Side-chain replacements in a minibinder against a Paenibacillus phage ABA sandwich domain-containing protein

Target sequence: MWEGFPPQSNGQNMINHLHGEGLKNLTVDTMRKVRLELEPLLRRWDNMCPEDQDHYIATEVMGWTLGSGENAGLYITEVAELLRVEDFKPTECLTTAYYLFEFFLIPDKVSIQPCGSAAGLFWMVYFKHAYIAAGKKLQQALCKSCIVMRHAITLTKEKPVQGGMMQPINRVLP

Starting binder, 72 residues: MDPIAELRAKIEAGTLEEAKALNRERERLFKAFEAAGEDDPDRLAQVPSLIKDIVDNFPGLTEAELLADLAQ

Predicted complex (target, then binder):
């Protein structure tokens, strides 16, 4: 069973700080608007095959790069660790999906709820009161929530919310 | 217009006296999606989620009050 990803011994508190801090000051209204803007992206992602969905998560949500040459078939993480592409399957593995979700988890602000329908059970993820993701399988709902939360962080860092006092945009300087 | 987007717009424009009626309209929309055989979780989930939009726009109401109104 695949577990420890990425290694928890190196900067676990810093990783939680980075992701959670980027979401901490978002309003419900801003998250709702971002979610609506992401609808075409999420539909495109839903139509990908599982391997492409998993690759999207690795590259666009986690920011990893696909290796070349001697590192062919490996993801290179932000801490320069190597992970085999075929071992990273968050759309199929709940443990992997939940581990990724924890990078964005802010206690009291992000929640998971089941919901029943005539078509069966599905899972919903909220940021405060803002609906952000759903799926028939919990790992799919979690992956989609990470897509939404990653893009919300990115969009608000580059386009400050208008009409209010906002957290300063953080920039990575060379 | 997408019926979810139409209902969201009504919620954003509505008054407190309209909140329970909007929540009943939300419930009817969910039932209509079920009757039509809608099984896309993103479409289905957005309808129940609108109860939180109602609560956010009508601070005199709680979800419990809206659910109690539906039970009548």
């Amino acid at each position: 069973m695949w577990e420890g990803f990425p290694p928890q011994s190196n900067g676990q508190n810093m990783i939680n700080h980075l992701h959670g801090e980027g979401l901490k000051n978002l309003t419900v209204d801003t998250m709702r608007k971002v979610r609506l803007e992401l609808e075409p992206l999420l539909r495109r992602w839903d139509n990908m095959c599982p391997e492409d969905q998993d690759h999207y998560i690795a590259t666009e949500v986690m920011g990893w790069t696909l290796g070349s040459g001697e590192n062919a078939g490996l993801y290179i993480t932000e801490v320069a660790e190597l992970l085999r592409v075929e071992d990273f399957k968050p759309t199929e593995c709940l443990t992997t999906a939940y581990y990724l979700f924890e990078f964005f988890l802010i206690p009291d602000k992000v929640s998971i709820q089941p919901c029943g329908s005539a078509a069966g059970l599905f899972w919903m993820v909220y940021f405060k009161h803002a609906y952000i993701a759903a799926g028939k399988k919990l790992q799919q709902a979690l992956c989609k929530s990470c897509i939404v939360m990653r893009h919300a962080i990115t969009l608000t860092k580059e386009k400050p919310v208008q009409g209010g006092m906002m957290q300063p945009i953080n920039r990575v300087l060379p | 217009m997408d019926p979810i987007a139409e209902l969201r717009a009504k919620i954003e424009a509505g008054t407190l006296e309209e909140a329970k009626a909007l929540n009943r309209e939300r419930e009817r929309l969910f039932k209509a999606f079920e009757a039509a055989g809608e099984d896309d979780p993103d479409r289905l989930a957005q309808v129940p989620s609108l109860i939180k939009d109602i609560v956010d726009n009508f601070p005199g109401l709680t979800e419990a009050e809206l659910l109690a109104d539906l039970a009548q």

The site on this Paenibacillus protein combined a mostly hydrophobic strand surface (C115, F122, M124, Y126, Y131), nearby loops (S117 to A119, H129, K136) and helices bearing R32, R35, L36, E39, R43 and K144. The binder met it mainly through its third helix. All structures and effects on binding were computed, and none was measured. Each candidate was built on the running best, initially the starting binder, and compared with it.

The first candidate carried A45G, in helix 3, where the alanine had rested against target F122, M124 and Y131. With A45G in place, the binder was predicted to outbind the starting design, and it became the running best. Glycine only grazed those residues, while binder R8 gained contact with target L36. Removing the methyl group may have let the helix settle more comfortably on the strands.

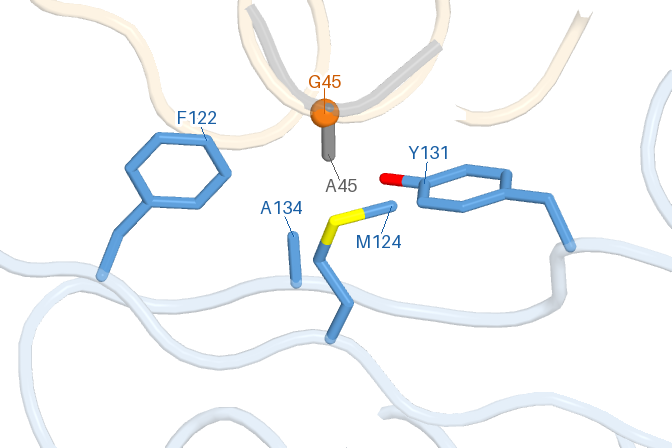
A45G is shown near target F122, M124, Y131 and A134, with the old side chain gray, the new one orange and target residues blue. These views use one predicted model apiece and draw its polar contacts as dashes; the text goes by what most predictions agree on, which may be fewer bonds.

D53L replaced a helix 3 aspartate that had formed a salt bridge with target R32. With D53L, the binder was predicted to bind far less tightly. No reliable binding arrangement emerged. Leucine is similar in shape but uncharged, so the arginine had probably lost an important partner.

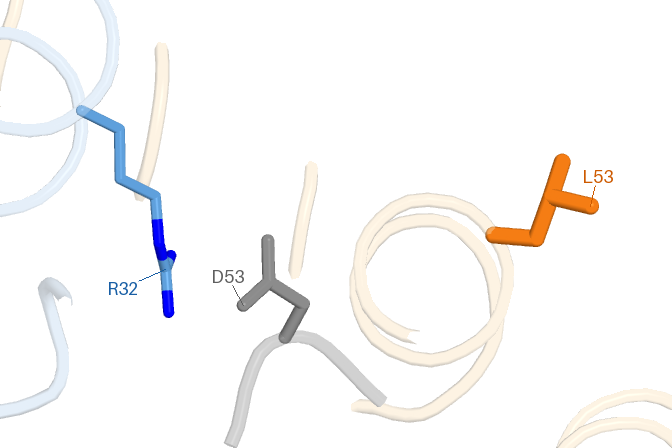
D53L is shown near target R32, with the variant laid onto the earlier design's pose.

One turn along, D56N altered an aspartate that had paired with target R32 and hydrogen-bonded to target H129. The predicted effect on binding was unfavorable. Asparagine still lay against H129 but made neither polar interaction. Binder K52 gained a hydrogen bond to target Q113, and binder R8 left target L36 and approached the like-charged R32. Since the amide preserved size, the missing charge was the likely cause.

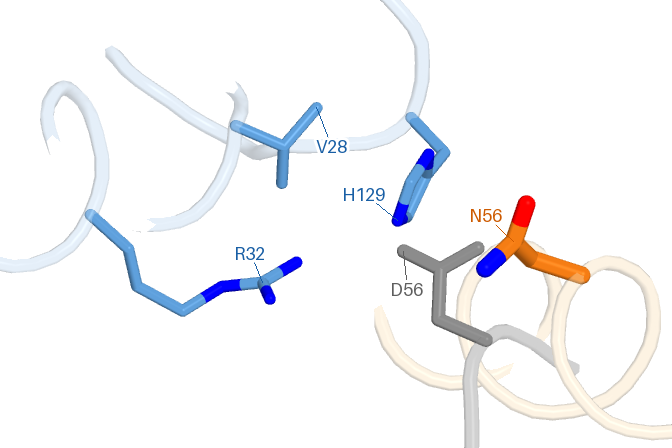
D56N is shown with target V28, R32 and H129.

F30I+D40E changed a helix 2 phenylalanine that had brushed target G116 and S117, and a loop aspartate that had paired with target R43 while lying near target D46. The candidate was predicted to be affinity-lowering. Neither new residue kept a steady target contact. Retaining the negative charge had not retained the salt bridge, although either replacement could have caused the decline.

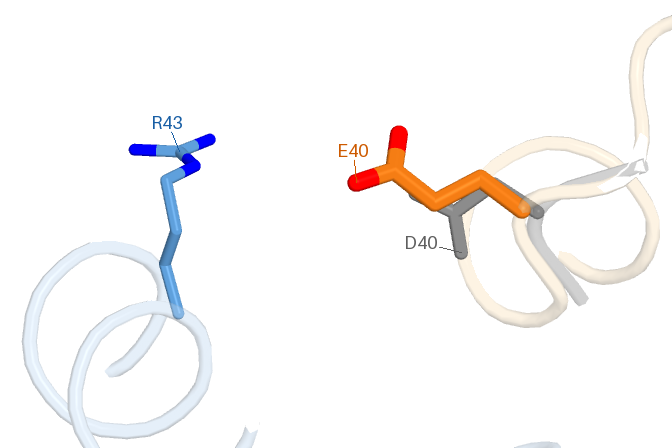
D40E is shown near target R43.

D42K+R43E reversed two charges in binder helix 3. D42 had formed salt bridges with target R35 and K144 and a hydrogen bond with target Y131, close to target D46; the binder's R43 had only skimmed the target's R43. The prediction was much worse binding, and the complex could not be placed with confidence. Lysine was plausibly repelled by the aspartate's former basic partners, but its effect was not isolated.

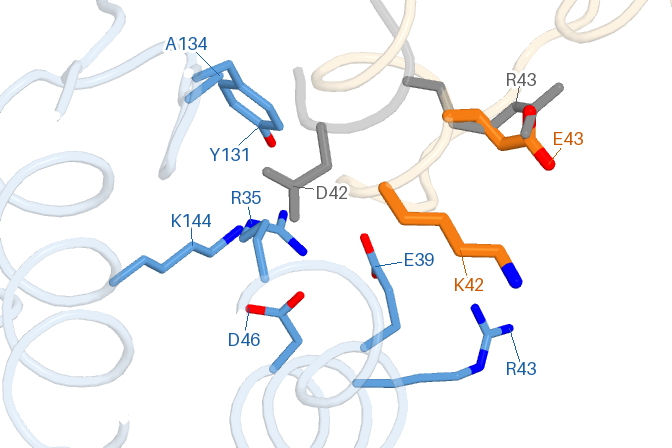
D42K+R43E is shown with target residues including R35, R43, Y131 and K144.

E12A+A71E changed positions in helices 1 and 4, neither of which had been in steady contact with the target. With both in place, the binder was predicted to outbind the running best by a wide margin, and the pair was carried forward. The new residues also made no lasting contact, so the interface did not explain the gain, and neither could be credited alone.

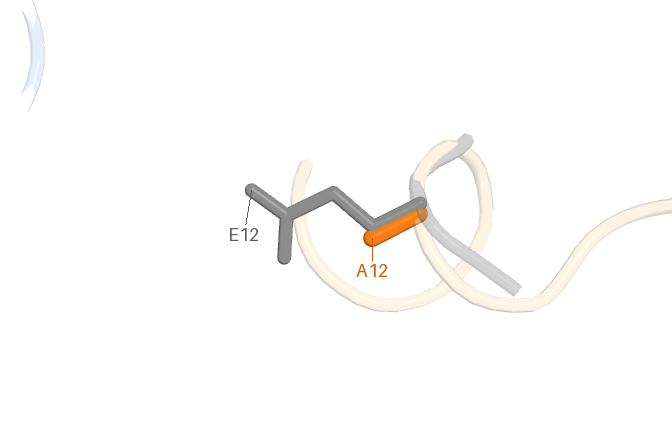
E12A is shown with no target residue close enough to be drawn.

R8E reversed the charge of the helix 1 arginine that had leaned on target L36. With R8E, the binder was expected to bind far less tightly, and no dependable pose was obtained. Losing the long side chain's packing may have contributed, though that contact alone did not readily explain so large a drop.

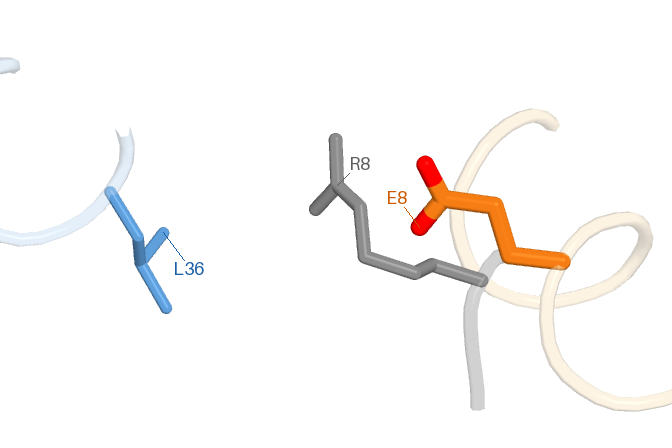
R8E is shown near target L36.

P48V replaced a proline within helix 3 that had touched target C115. The predicted effect on binding was favorable, and this candidate became the running best. Valine packed against target M124 instead, while binder D42 lost both its salt bridge with target K144 and its proximity to the like-charged target D46. A branched hydrophobic group probably suited the methionine, and restoring a backbone NH may have steadied the helix.

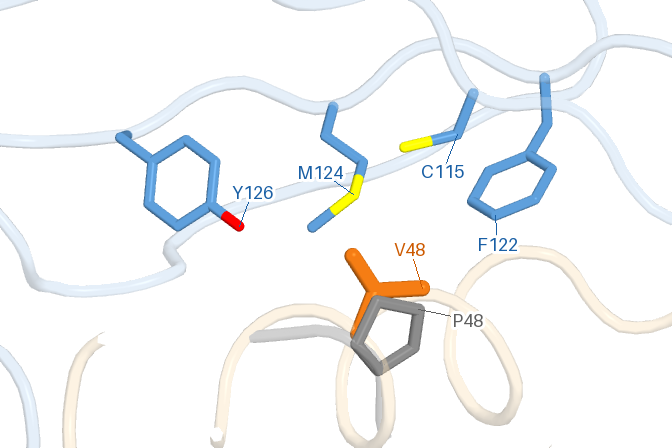
P48V is shown with target C115, F122, M124 and Y126.

R8N put a short, neutral amide in place of the arginine lying against target L36. It was predicted to be affinity-lowering. Asparagine made no persistent target contact, which suggested that it lacked the necessary reach.

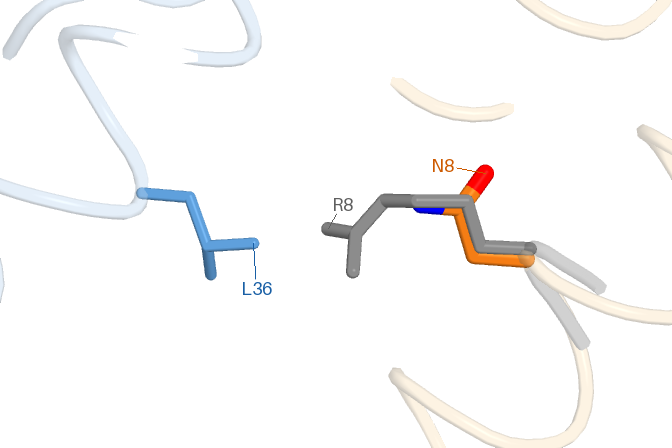
R8N is shown near target L36.

E34I+D39S removed two binder acids. E34, in helix 2, had packed against target A118 and hydrogen-bonded to its backbone, and loop residue D39 had formed a salt bridge with target K136. Much worse binding was predicted. Isoleucine only grazed target S117 to A119, and serine scarcely met K136. Elsewhere, binder Q46 hydrogen-bonded to target E39, binder V48 reached target C115, and binder D40 neared the like-charged target D46. The lost polar interactions probably outweighed the new contacts, in unknown shares.

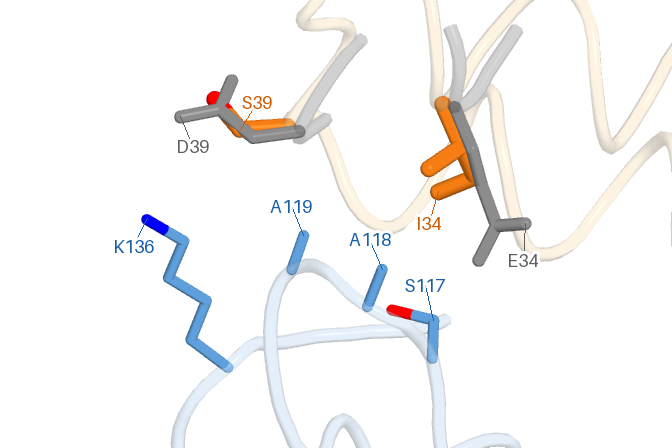
E34I+D39S is shown with target S117, A118, A119 and K136.

D40A+L44I changed the aspartate paired with target R43 and a helix 3 leucine resting on target F122. With these in place, the binder was predicted to underperform the running best. Alanine lost steady contact, whereas isoleucine kept F122 and added target S117, and binder V48 touched target C115. The lost salt bridge was a plausible cause, shared with the D40E candidate, but position 40 was never changed alone.

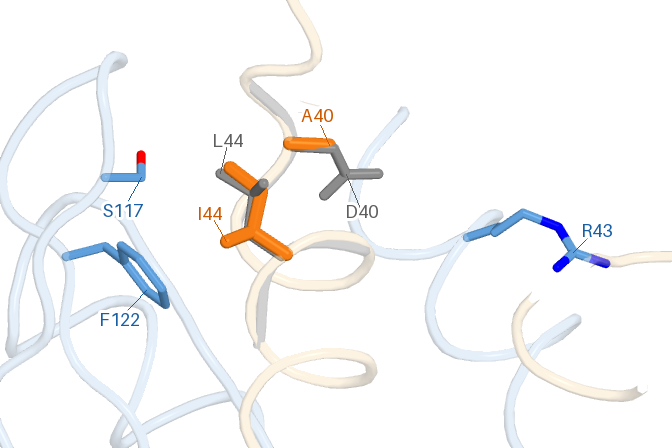
D40A+L44I is shown with target R43, S117 and F122.

D42I replaced the aspartate that had paired with target R35 and hydrogen-bonded to target Y131, near the acidic target E39. With D42I, the binder was predicted to bind far less tightly. A hydrogen bond to Y131 remained through the backbone, but the salt bridge disappeared. Binder R8 left target L36, while binder E34 gained target S117 and binder Q46 hydrogen-bonded to target E39. As with the lysine candidate, the result suggested that this charged patch needed a carboxylate despite its own acidic residues.

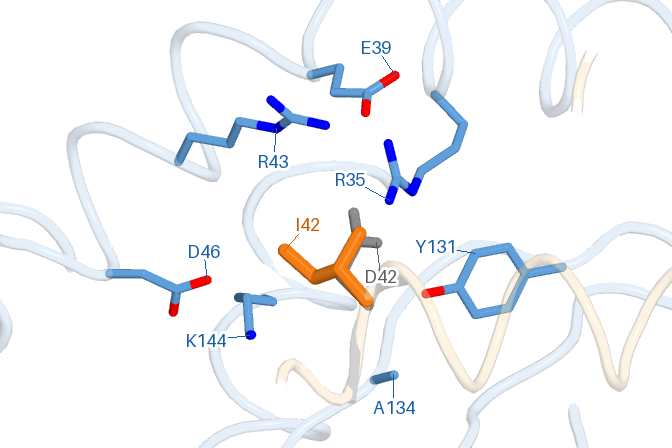
D42I is shown with target residues including R35, E39 and Y131.

D53E lengthened the acid that had paired with target R32. The computed effect on binding was unfavorable. Glutamate touched the arginine without forming the salt bridge. Taken with D53L, this implied that both charge and length mattered, with the extra methylene probably misplacing the carboxylate.

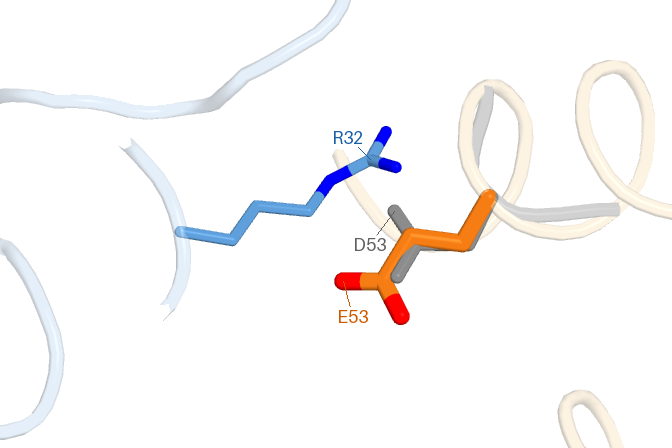
D53E is shown near target R32.

K52Y replaced a helix 3 lysine that had lain against target Y126 and H129. It was predicted to be roughly affinity-preserving, and the running best was left unchanged. Tyrosine kept both contacts and added a backbone-mediated hydrogen bond with target R32, while binder V48 touched target C115. The position appeared to depend on packing, which either an aliphatic stem or a ring could supply.

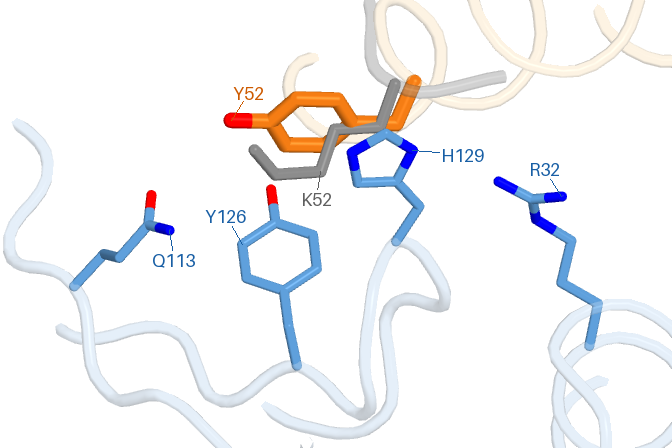
K52Y is shown with target R32, Q113, Y126 and H129.

D39L changed the binder loop aspartate paired with target K136. The prediction was worse binding. Leucine only brushed target A119, and binder V48 again reached target C115. These contacts apparently did not make up for the salt bridge, consistent with the candidate containing D39S.

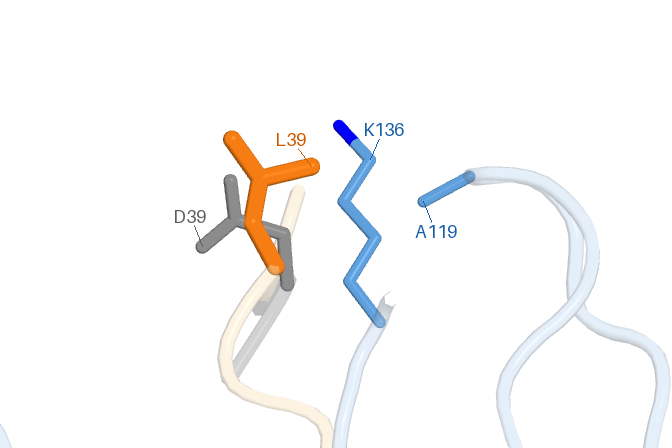
D39L is shown with target A119 and K136.

R8I placed a hydrophobic residue where the arginine had packed against target L36. With R8I in place, the binder was predicted to underperform the running best. Isoleucine made only slight contact with L36. Glutamate, asparagine and isoleucine are all shorter than arginine and none is positive, so reach, charge or both may have mattered.

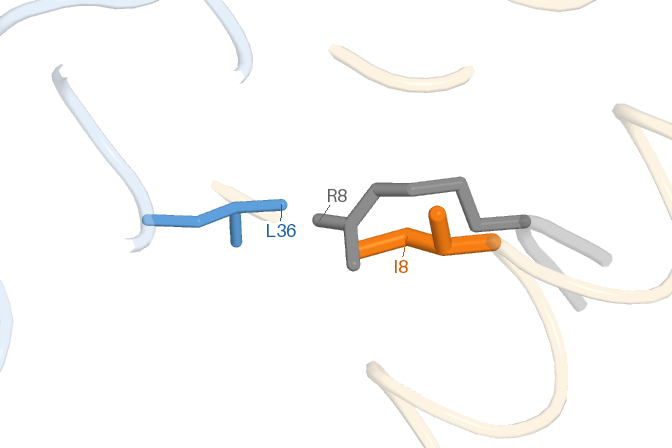
R8I is shown near target L36.

The best design overall carried E12A+A45G+P48V+A71E. It had a confidently modelled interface and was predicted to bind far better than the starting binder.

Final sequence: MDPIAELRAKIAAGTLEEAKALNRERERLFKAFEAAGEDDPDRLGQVVSLIKDIVDNFPGLTEAELLADLEQ

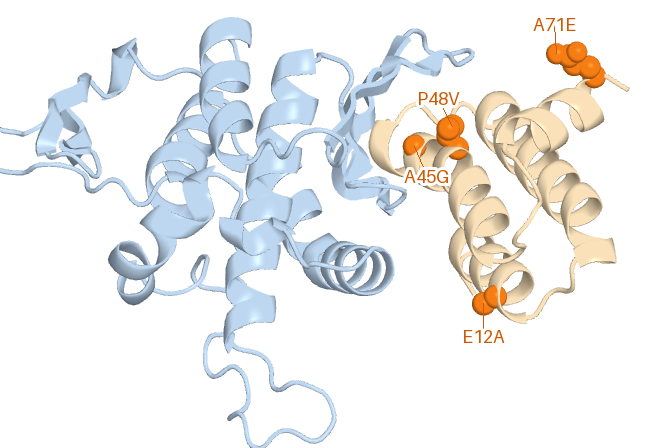
The whole final complex is shown with the target pale blue, the binder pale orange and the side chains that differ from the start as orange spheres.

Overall, the predictions favored a binder that met the target's basic residues with well-placed aspartates: D42 for R35, D53 and D56 for R32, and D39 for K136. Paired replacements gave weaker support for keeping binder D40 opposite target R43 and binder E34 at the target A118 backbone. Against the strands, the predictions favored glycine at binder position 45 and valine at 48, and accepted lysine or tyrosine at 52; binder P41, L44, Q46 and S49 supplied further packing. Arginine was preferred at position 8, beside target L36, and E12A+A71E was worth keeping as a pair, for reasons the contacts did not reveal. The changes to avoid, on these predictions, were neutralizing or reversing the interface acids, lengthening D53, and replacing R8 with a shorter side chain.